# A nanobody against an ArsR family regulator

The target was an ArsR family transcriptional regulator from Rhodobacterales, possibly a single domain of the protein. Its site comprised two helical stretches, a short piece of strand and nearby loops. The binder was a 115-residue nanobody, numbered sequentially along its chain rather than by an antibody convention.

Target sequence: MKNSEDPMDKIKQRHRVLAILRFLDRSPDYRTNIEVLSDWHAHLALSGSKDQLVQQCRALESVGFLKLSELGEVVILALTEAGYDVARGMVFNDLVERPGLECPY

Starting nanobody: QVQLQESGGGLVQPGGSLRLSCAASGSVSSILGMGWYRQPPGKQREWVATIQSSGILNYADSVKGRFAISRDNAKNTVYLQMNDLKPEDTAVYYCNAFSLFDSSWGQGTQVTVSS

Predicted starting complex, target first:
């Protein structure tokens, strides 16, 4: 059984990634922590494991859309300029679902 | 499920060049991108460069114009050509491969730039 062949799961994961970037875009100082993001995903019915969330943040860091840092046990996320552009639909990327005009998050 | 093997690190003088290689094996069909991070002595790991499966390339500002990432799809291998090396490029370089669900890391290869 291969997760990459489940189109519903792929759509969900791309929306989880978009929700991360849009949350950061709306956050003061463009920063948040992993626990807050996990709760936000739950509110949007986009729940996943903490390991999946960390992996998605690492993937976004790998393409330059955010920076991930560790302050003791707390994982902090900060949006970059490039991530800002993707969050607002100005630039397309295959990791991220493109926000529609009426994106609720 | 993806195994990564780095090679190509070593000692080089400032202004010199090195080429790092990272061969991927295992469940490679789901990889969305591969890239490089580095950890300088006494500092946090930092991102260097990424090549997405689509071919899109991204670089950290500190290496733009000096480093070039490339891929050989037949070998599932990515390369990092590092030119005009500086002492601040001294670090352990880690290969990374990521998918929607997982990421994998190599063991690291040491690059030392000193005169």
């Amino acid at each position: 059984m291969k997760n990459s062949e489940d189109p519903m799961d792929k759509i969900k994961q791309r929306h989880r990634v978009l929700a991360i970037l849009r949350f950061l875009d709306r956050s003061p100082d463009y920063r948040t922590n992993i626990e807050v993001l996990s709760d936000w995903h739950a509110h949007l019915a986009l729940s996943g494991s903490k390991d999946q969330l960390v992996q998605q943040c690492r993937a976004l860091e790998s393409v330059g859309f955010l920076k991930l840092s560790e302050l003791g046990e707390v994982v902090i996320l900060a949006l970059t300029e490039a991530g800002y552009d993707v969050a607002r639909g100005m630039v397309f990327n295959d990791l991220v679902e493109r926000p529609g005009l009426e994106c609720p998050y | 499920q993806v195994q990564l093997q780095e090679s190509g690190g070593g000692l080089v003088q400032p202004g010199g060049s090195l080429r790092l290689s990272c061969a991927a094996s295992g469940s490679v069909s789901s990889i969305l991108g591969m890239g490089w991070y580095r950890q300088p002595p006494g500092k946090q790991r930092e991102w260097v460069a990424t090549i997405q499966s689509s071919g899109i390339l991204n670089y950290a500002d500190s290496v733009k114009g000096r480093f070039a990432i490339s891929r050989d799809n037949a070998k599932n291998t990515v390369y990092l050509q590092m030119n005009d090396l500086k002492p601040e490029d001294t670090a352990v370089y880690y290969c990374n491969a990521f998918s929607l669900f997982d990421s994998s890391w190599g063991q690291g290869t040491q690059v030392t730039v000193s005169s």

All structures and binding outcomes here came from computation, not measurement. Each mutant was compared with the parent, meaning the best design up to that point. Every swap was in the binder.

## CDR3 and position 58 of CDR2

The starting nanobody had no reliable placement on the target, so none of its residues had assignable contacts. The first mutant combined N58->R in CDR2 with S99->I and D102->E in CDR3, lengthening two polar side chains and adding a hydrophobic one. It scored below the parent and remained unplaced, leaving no structural explanation.

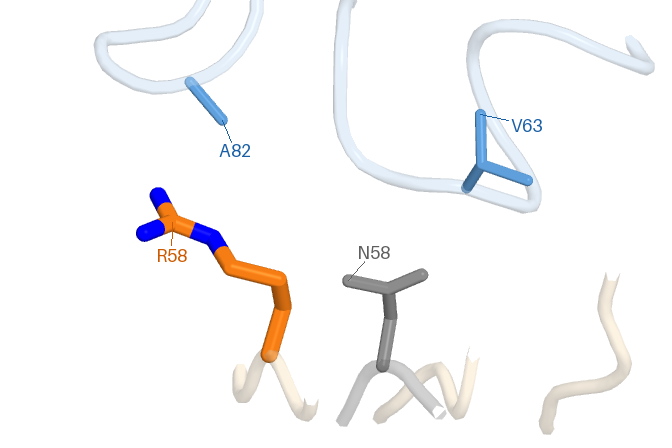
N58->R near target V63 and A82, with the old side chain gray, the new one orange and target residues blue. Here and below, any dashes link polar atoms that lie close in one sampled model; the text counts only contacts that most of the models share.

N58->D introduced a negative charge, while F98->L exchanged an aromatic ring for a smaller aliphatic group. Together they were predicted to diminish binding. The pose stayed uncertain, and neither swap could be singled out.

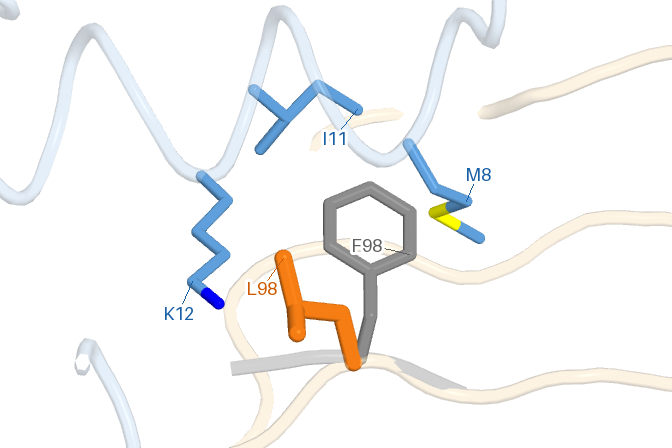
F98->L with target M8, I11 and K12.

F98->T, made alone, replaced the same ring with a short polar branch. Predicted affinity was lower. No contacts could be read, but the result suggested that hydrophobic bulk was useful here.

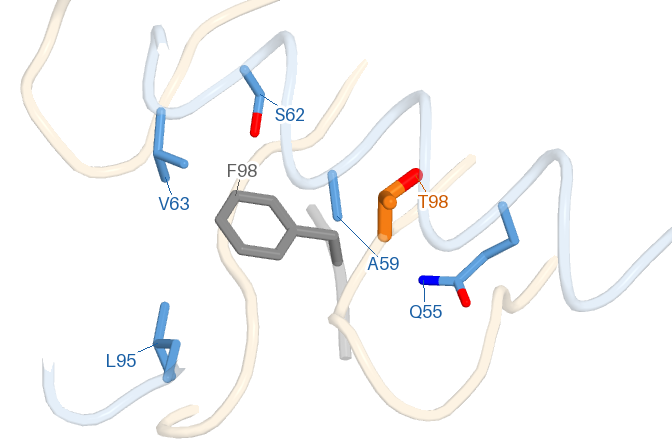
F98->T with target Q55, A59, S62, V63 and L95.

At the base of CDR3, N96->E turned a neutral amide into a longer acid. This mutant scored below the parent and gave no dependable pose to show why.

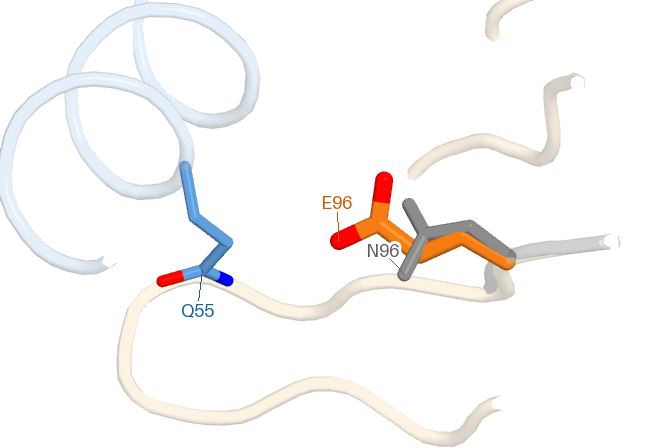
N96->E with target Q55.

F98->I, L100->H and D102->V together took a ring from one CDR3 position, added a polar ring at another and removed a charge. Predicted affinity was lower, with the binding mode still unresolved.

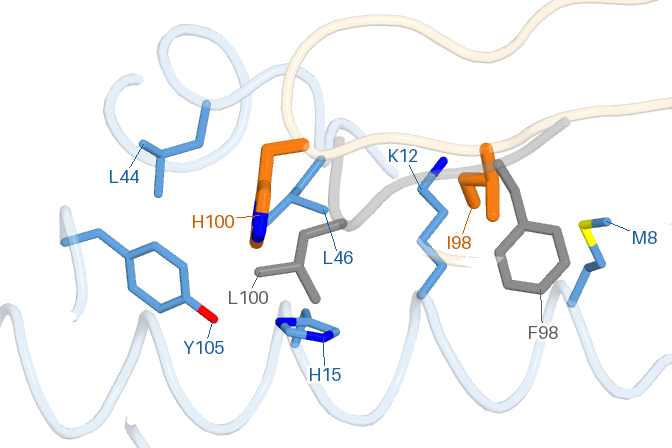
L100->H and F98->I with target M8, K12, H15, L44, L46 and Y105.

S103->Q replaced a short hydroxyl side chain with an amide of longer reach. It was predicted to diminish binding, and no definite target partner emerged.

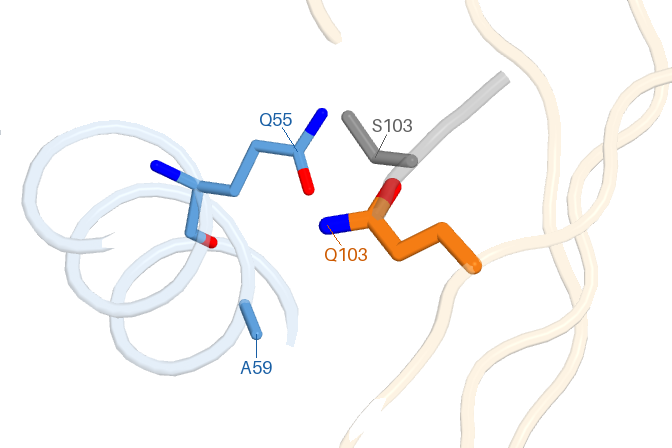
S103->Q with target Q55 and A59.

Another mutant extended an amide with N58->Q, removed a side chain with N96->G and added a hydroxyl with F101->Y. It scored below the parent. Without a settled pose, the three effects could not be interpreted.

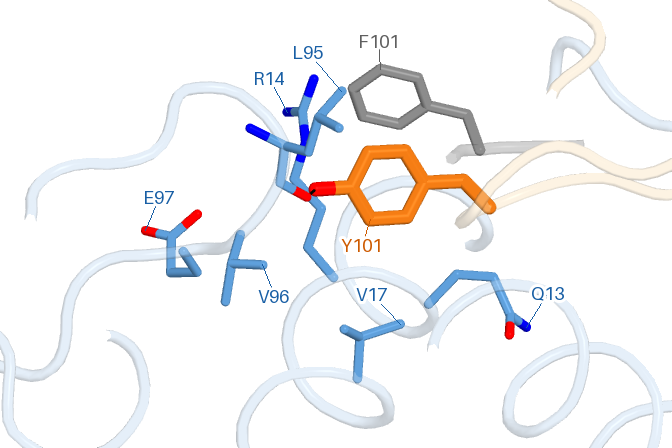
F101->Y with target Q13, R14, V17 and L95 to E97.

N96->R put a long, positive side chain at the base of CDR3. Predicted affinity was lower and the placement still doubtful. Since glutamate had also fared poorly, a charge of either sign, or simply extra length, may have been unwelcome there.

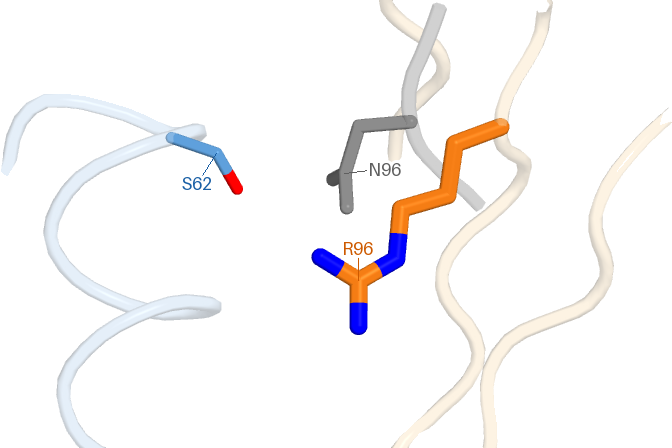
N96->R with target S62.

## The CDR2 and CDR3 faces

S54->N in CDR2 and D102->N in CDR3, both at positions with no assignable contacts, replaced a hydroxyl and an acid with amides. The pair was predicted to boost binding and became the parent.

A defined pose now appeared, with CDR2 against target S62, V63 and N93, and the CDR3 tip against the target's N-terminal helix. Yet binder N54 had no consistent partner, and binder N102 only grazed target Q55. Removing a negative charge may have helped beside a target with several acidic residues, but the contacts did not explain the gain.

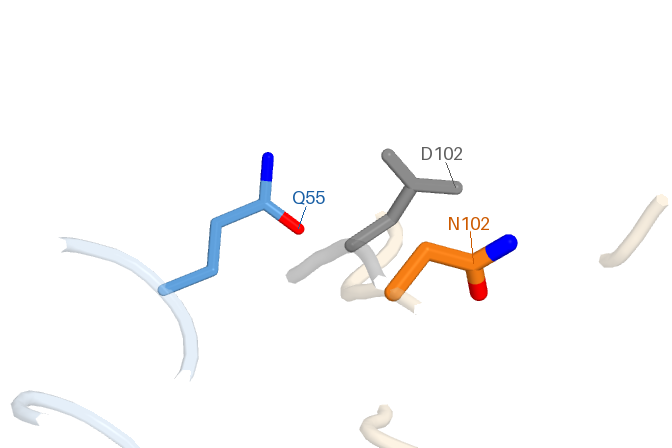
D102->N with target Q55.

Q52->R, I56->T and N58->Y all altered CDR2. Binder Q52 had rested on target V63 and hydrogen-bonded to target N93, binder N58 had also touched that valine, and binder I56 had no lasting contact. The mutant scored far below the parent and lost its defined pose. Disruption of the glutamine's hydrogen bond was one possible cause.

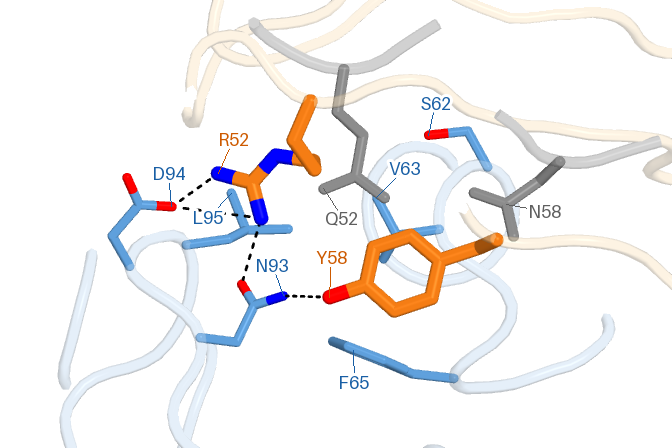
Q52->R and N58->Y with target S62, V63, F65, N93, D94 and L95.

T50->L, L100->D and F101->N changed both loops. Binder T50 had hydrogen-bonded to the backbone of target S62. Binder L100 had lain against target K10, R14 and L95, and binder F101 against target S4, D9, K10 and Q13. Predicted affinity was far lower, and no reliable pose remained. Losing a hydrogen-bonding hydroxyl and two hydrophobic side chains at once probably removed too much of the interface.

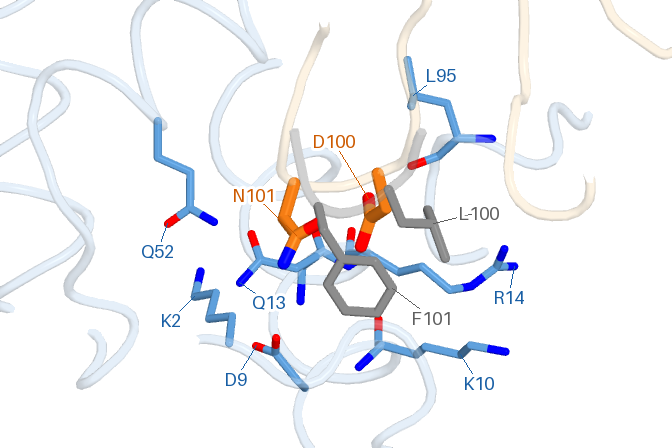
L100->D and F101->N with target K2, D9, K10, Q13, R14, Q52 and L95.

## Around target V63 and L95

N58->Y was then made alone, where the asparagine had touched target V63. It scored below the parent. The tyrosine kept that contact and gained a hydrogen bond to target N93, but binder F98 lost its hold on the valine. The new bond apparently did not repay the disturbed packing in this pose.

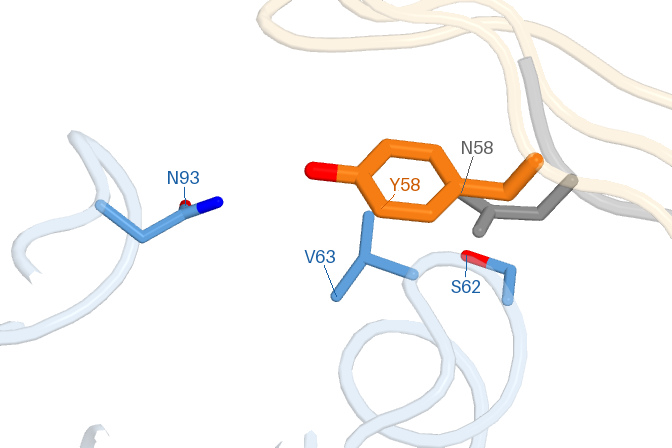
N58->Y with target S62, V63 and N93.

In CDR1, L32->T shortened a side chain that had leaned on target L95. The swap was predicted to diminish binding. Threonine still reached that leucine, but the backbone hydrogen bond from binder S103 to target Q55 disappeared, suggesting an indirect effect on how CDR3 sat.

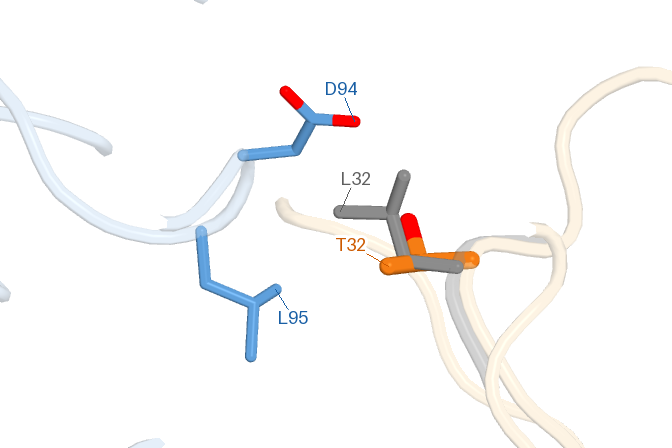
L32->T with target D94 and L95.

L32->N, N58->Y and S103->Q were combined next. The old residues had touched target L95, V63 and Q55, respectively, the serine also bonding through its backbone. This mutant scored above the parent and replaced it.

The pose shifted. Binder N32 stayed on target L95, while binder Y58 lay against target V63 and F65 and bonded to target N93. Binder Q103 kept the backbone bond, added one to the backbone of target Q55 and reached target R58. In the framework, Y37 gained hydrogen bonds to target E61 and S62, and W47 to that serine's backbone. These gains seemingly outweighed the lost contacts of binder Q44, F98 and L100 with target E70, L95 and K10, respectively. The swaps at 58 and 103 had each scored below earlier parents when made alone, so their value probably depended on context.

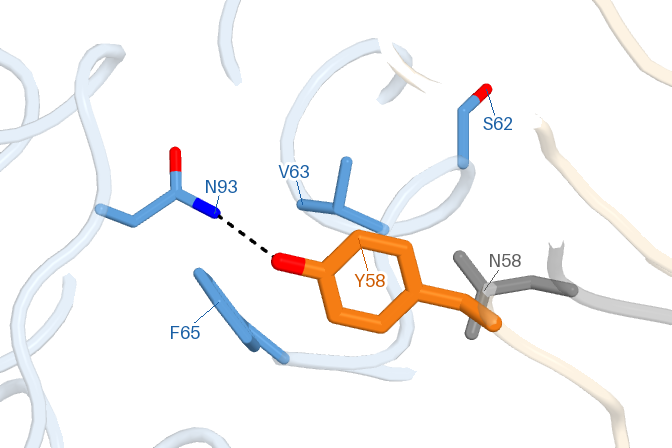
N58->Y with target S62, V63, F65 and N93.

## Along the target's F92 to L95 loop

N54->S restored the original serine where the asparagine had only brushed target D94. Predicted affinity was essentially unchanged, and the parent was kept. Serine made the same glancing contact, hinting that D102->N had mattered more in the earlier pair.

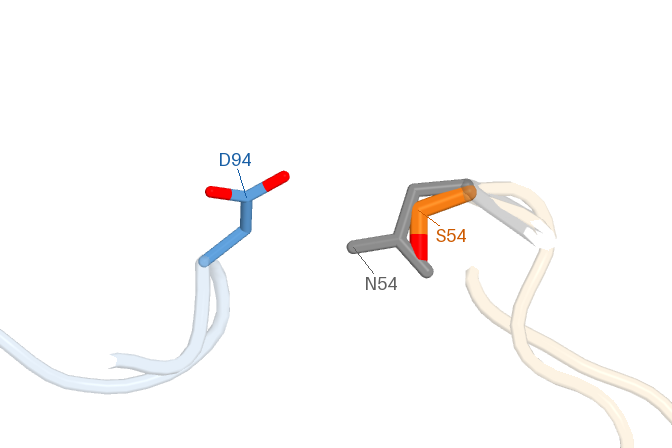
N54->S with target D94.

N32->L, Q52->Y and Q103->D came together. Binder N32 had touched target L95, binder Q52 had bonded to target N93, and binder Q103 had engaged target Q55 and R58. The mutant scored far below the parent, with no trustworthy pose. Either glutamine swap could have broken useful hydrogen bonds.

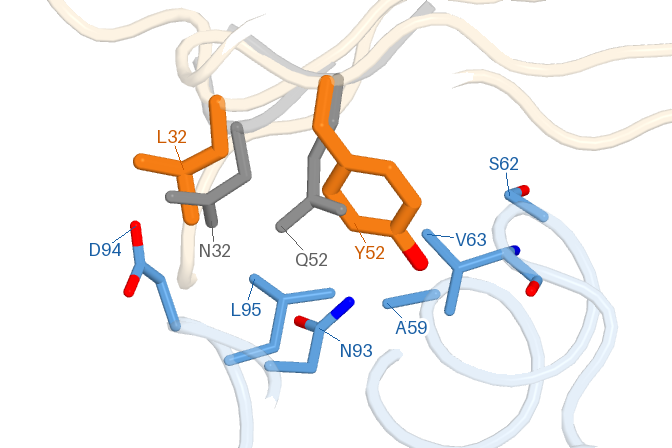
Q52->Y and N32->L with target A59, S62, V63, N93, D94 and L95.

Q52->Y alone replaced only the amide that had bonded to target N93. It was predicted to diminish binding sharply, and the pose dissolved. This swap was therefore enough to account for the preceding result. The arginine mutant had behaved similarly, suggesting that the position needed glutamine's size and bonding geometry.

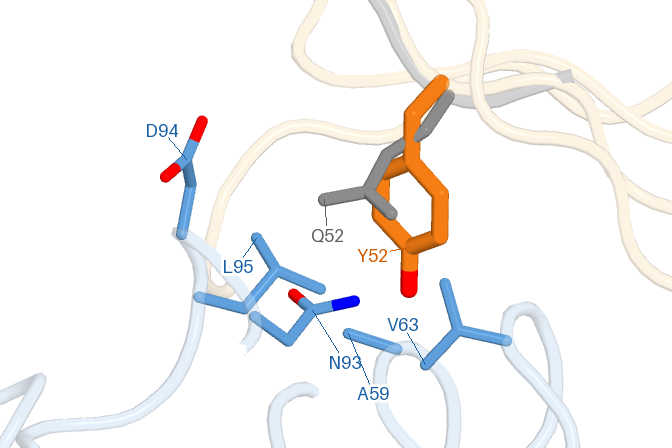
Q52->Y with target A59, V63, N93, D94 and L95.

F98->I and L100->F moved an aromatic ring along CDR3. Binder F98 had covered target A59, S62 and V63, and binder L100 had nestled against target Q13, V17 and L95. Predicted affinity was far lower, and the placement became uncertain. Both positions stayed hydrophobic, so shape probably mattered as well as hydrophobicity.

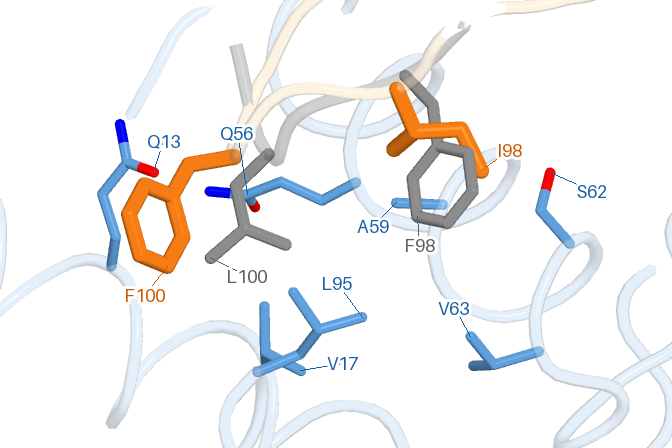
L100->F and F98->I with target Q13, V17, Q56, A59, S62, V63 and L95.

I56->K replaced a CDR2 residue that had no persistent target contact. It scored above the parent and was carried forward. The lysine hydrogen-bonded to the backbone of target F92, its long, flexible side chain probably reaching a partner that isoleucine could not bond to.

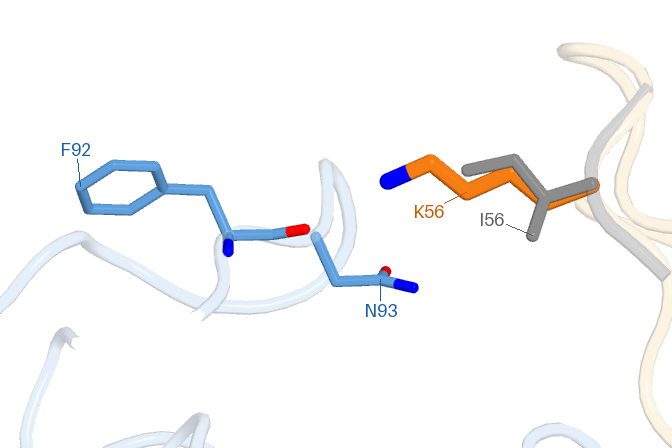
I56->K with target F92 and N93.

## The assembled interface

That mutant was the best design overall, carrying L32->N, S54->N, I56->K, N58->Y, D102->N and S103->Q. It scored far above the starting nanobody, although confidence in its predicted interface was only moderate.

Final nanobody: QVQLQESGGGLVQPGGSLRLSCAASGSVSSINGMGWYRQPPGKQREWVATIQSNGKLYYADSVKGRFAISRDNAKNTVYLQMNDLKPEDTAVYYCNAFSLFNQSWGQGTQVTVSS

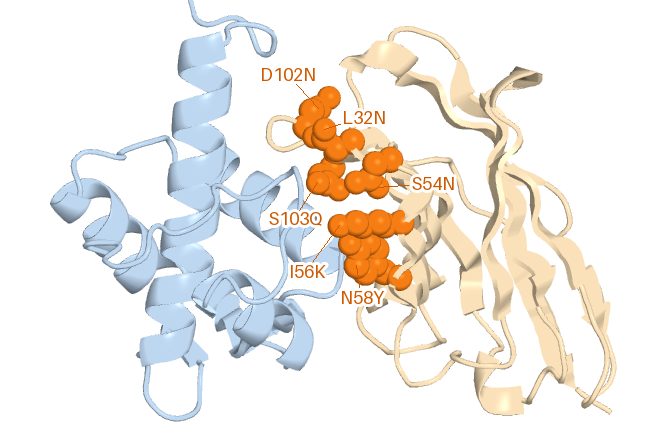
The whole final complex, with the target pale blue, the binder pale orange and side chains that differ from the start as orange spheres.

The predictions favored a binder that gripped the target's A59 to V63 helical segment with an aromatic ring at 98, supported by hydrogen bonds from binder Y37, W47 and T50. At the CDR3 tip, they favored keeping L100 and F101 against the target's N-terminal helix. Beside the target's F92 to L95 loop, they favored glutamine at binder position 52 and a long hydrogen-bond donor, lysine, at 56.

Binder N32, Y58 and Q103 were favored as a set, and neutral asparagine was the preferred residue at 102, while position 54 accepted serine or asparagine. The predictions argued against bulkier residues at 52, charges at 96, loss of the ring at 98, and combined changes that made the CDR3 tip polar or reshaped its hydrophobic side chains.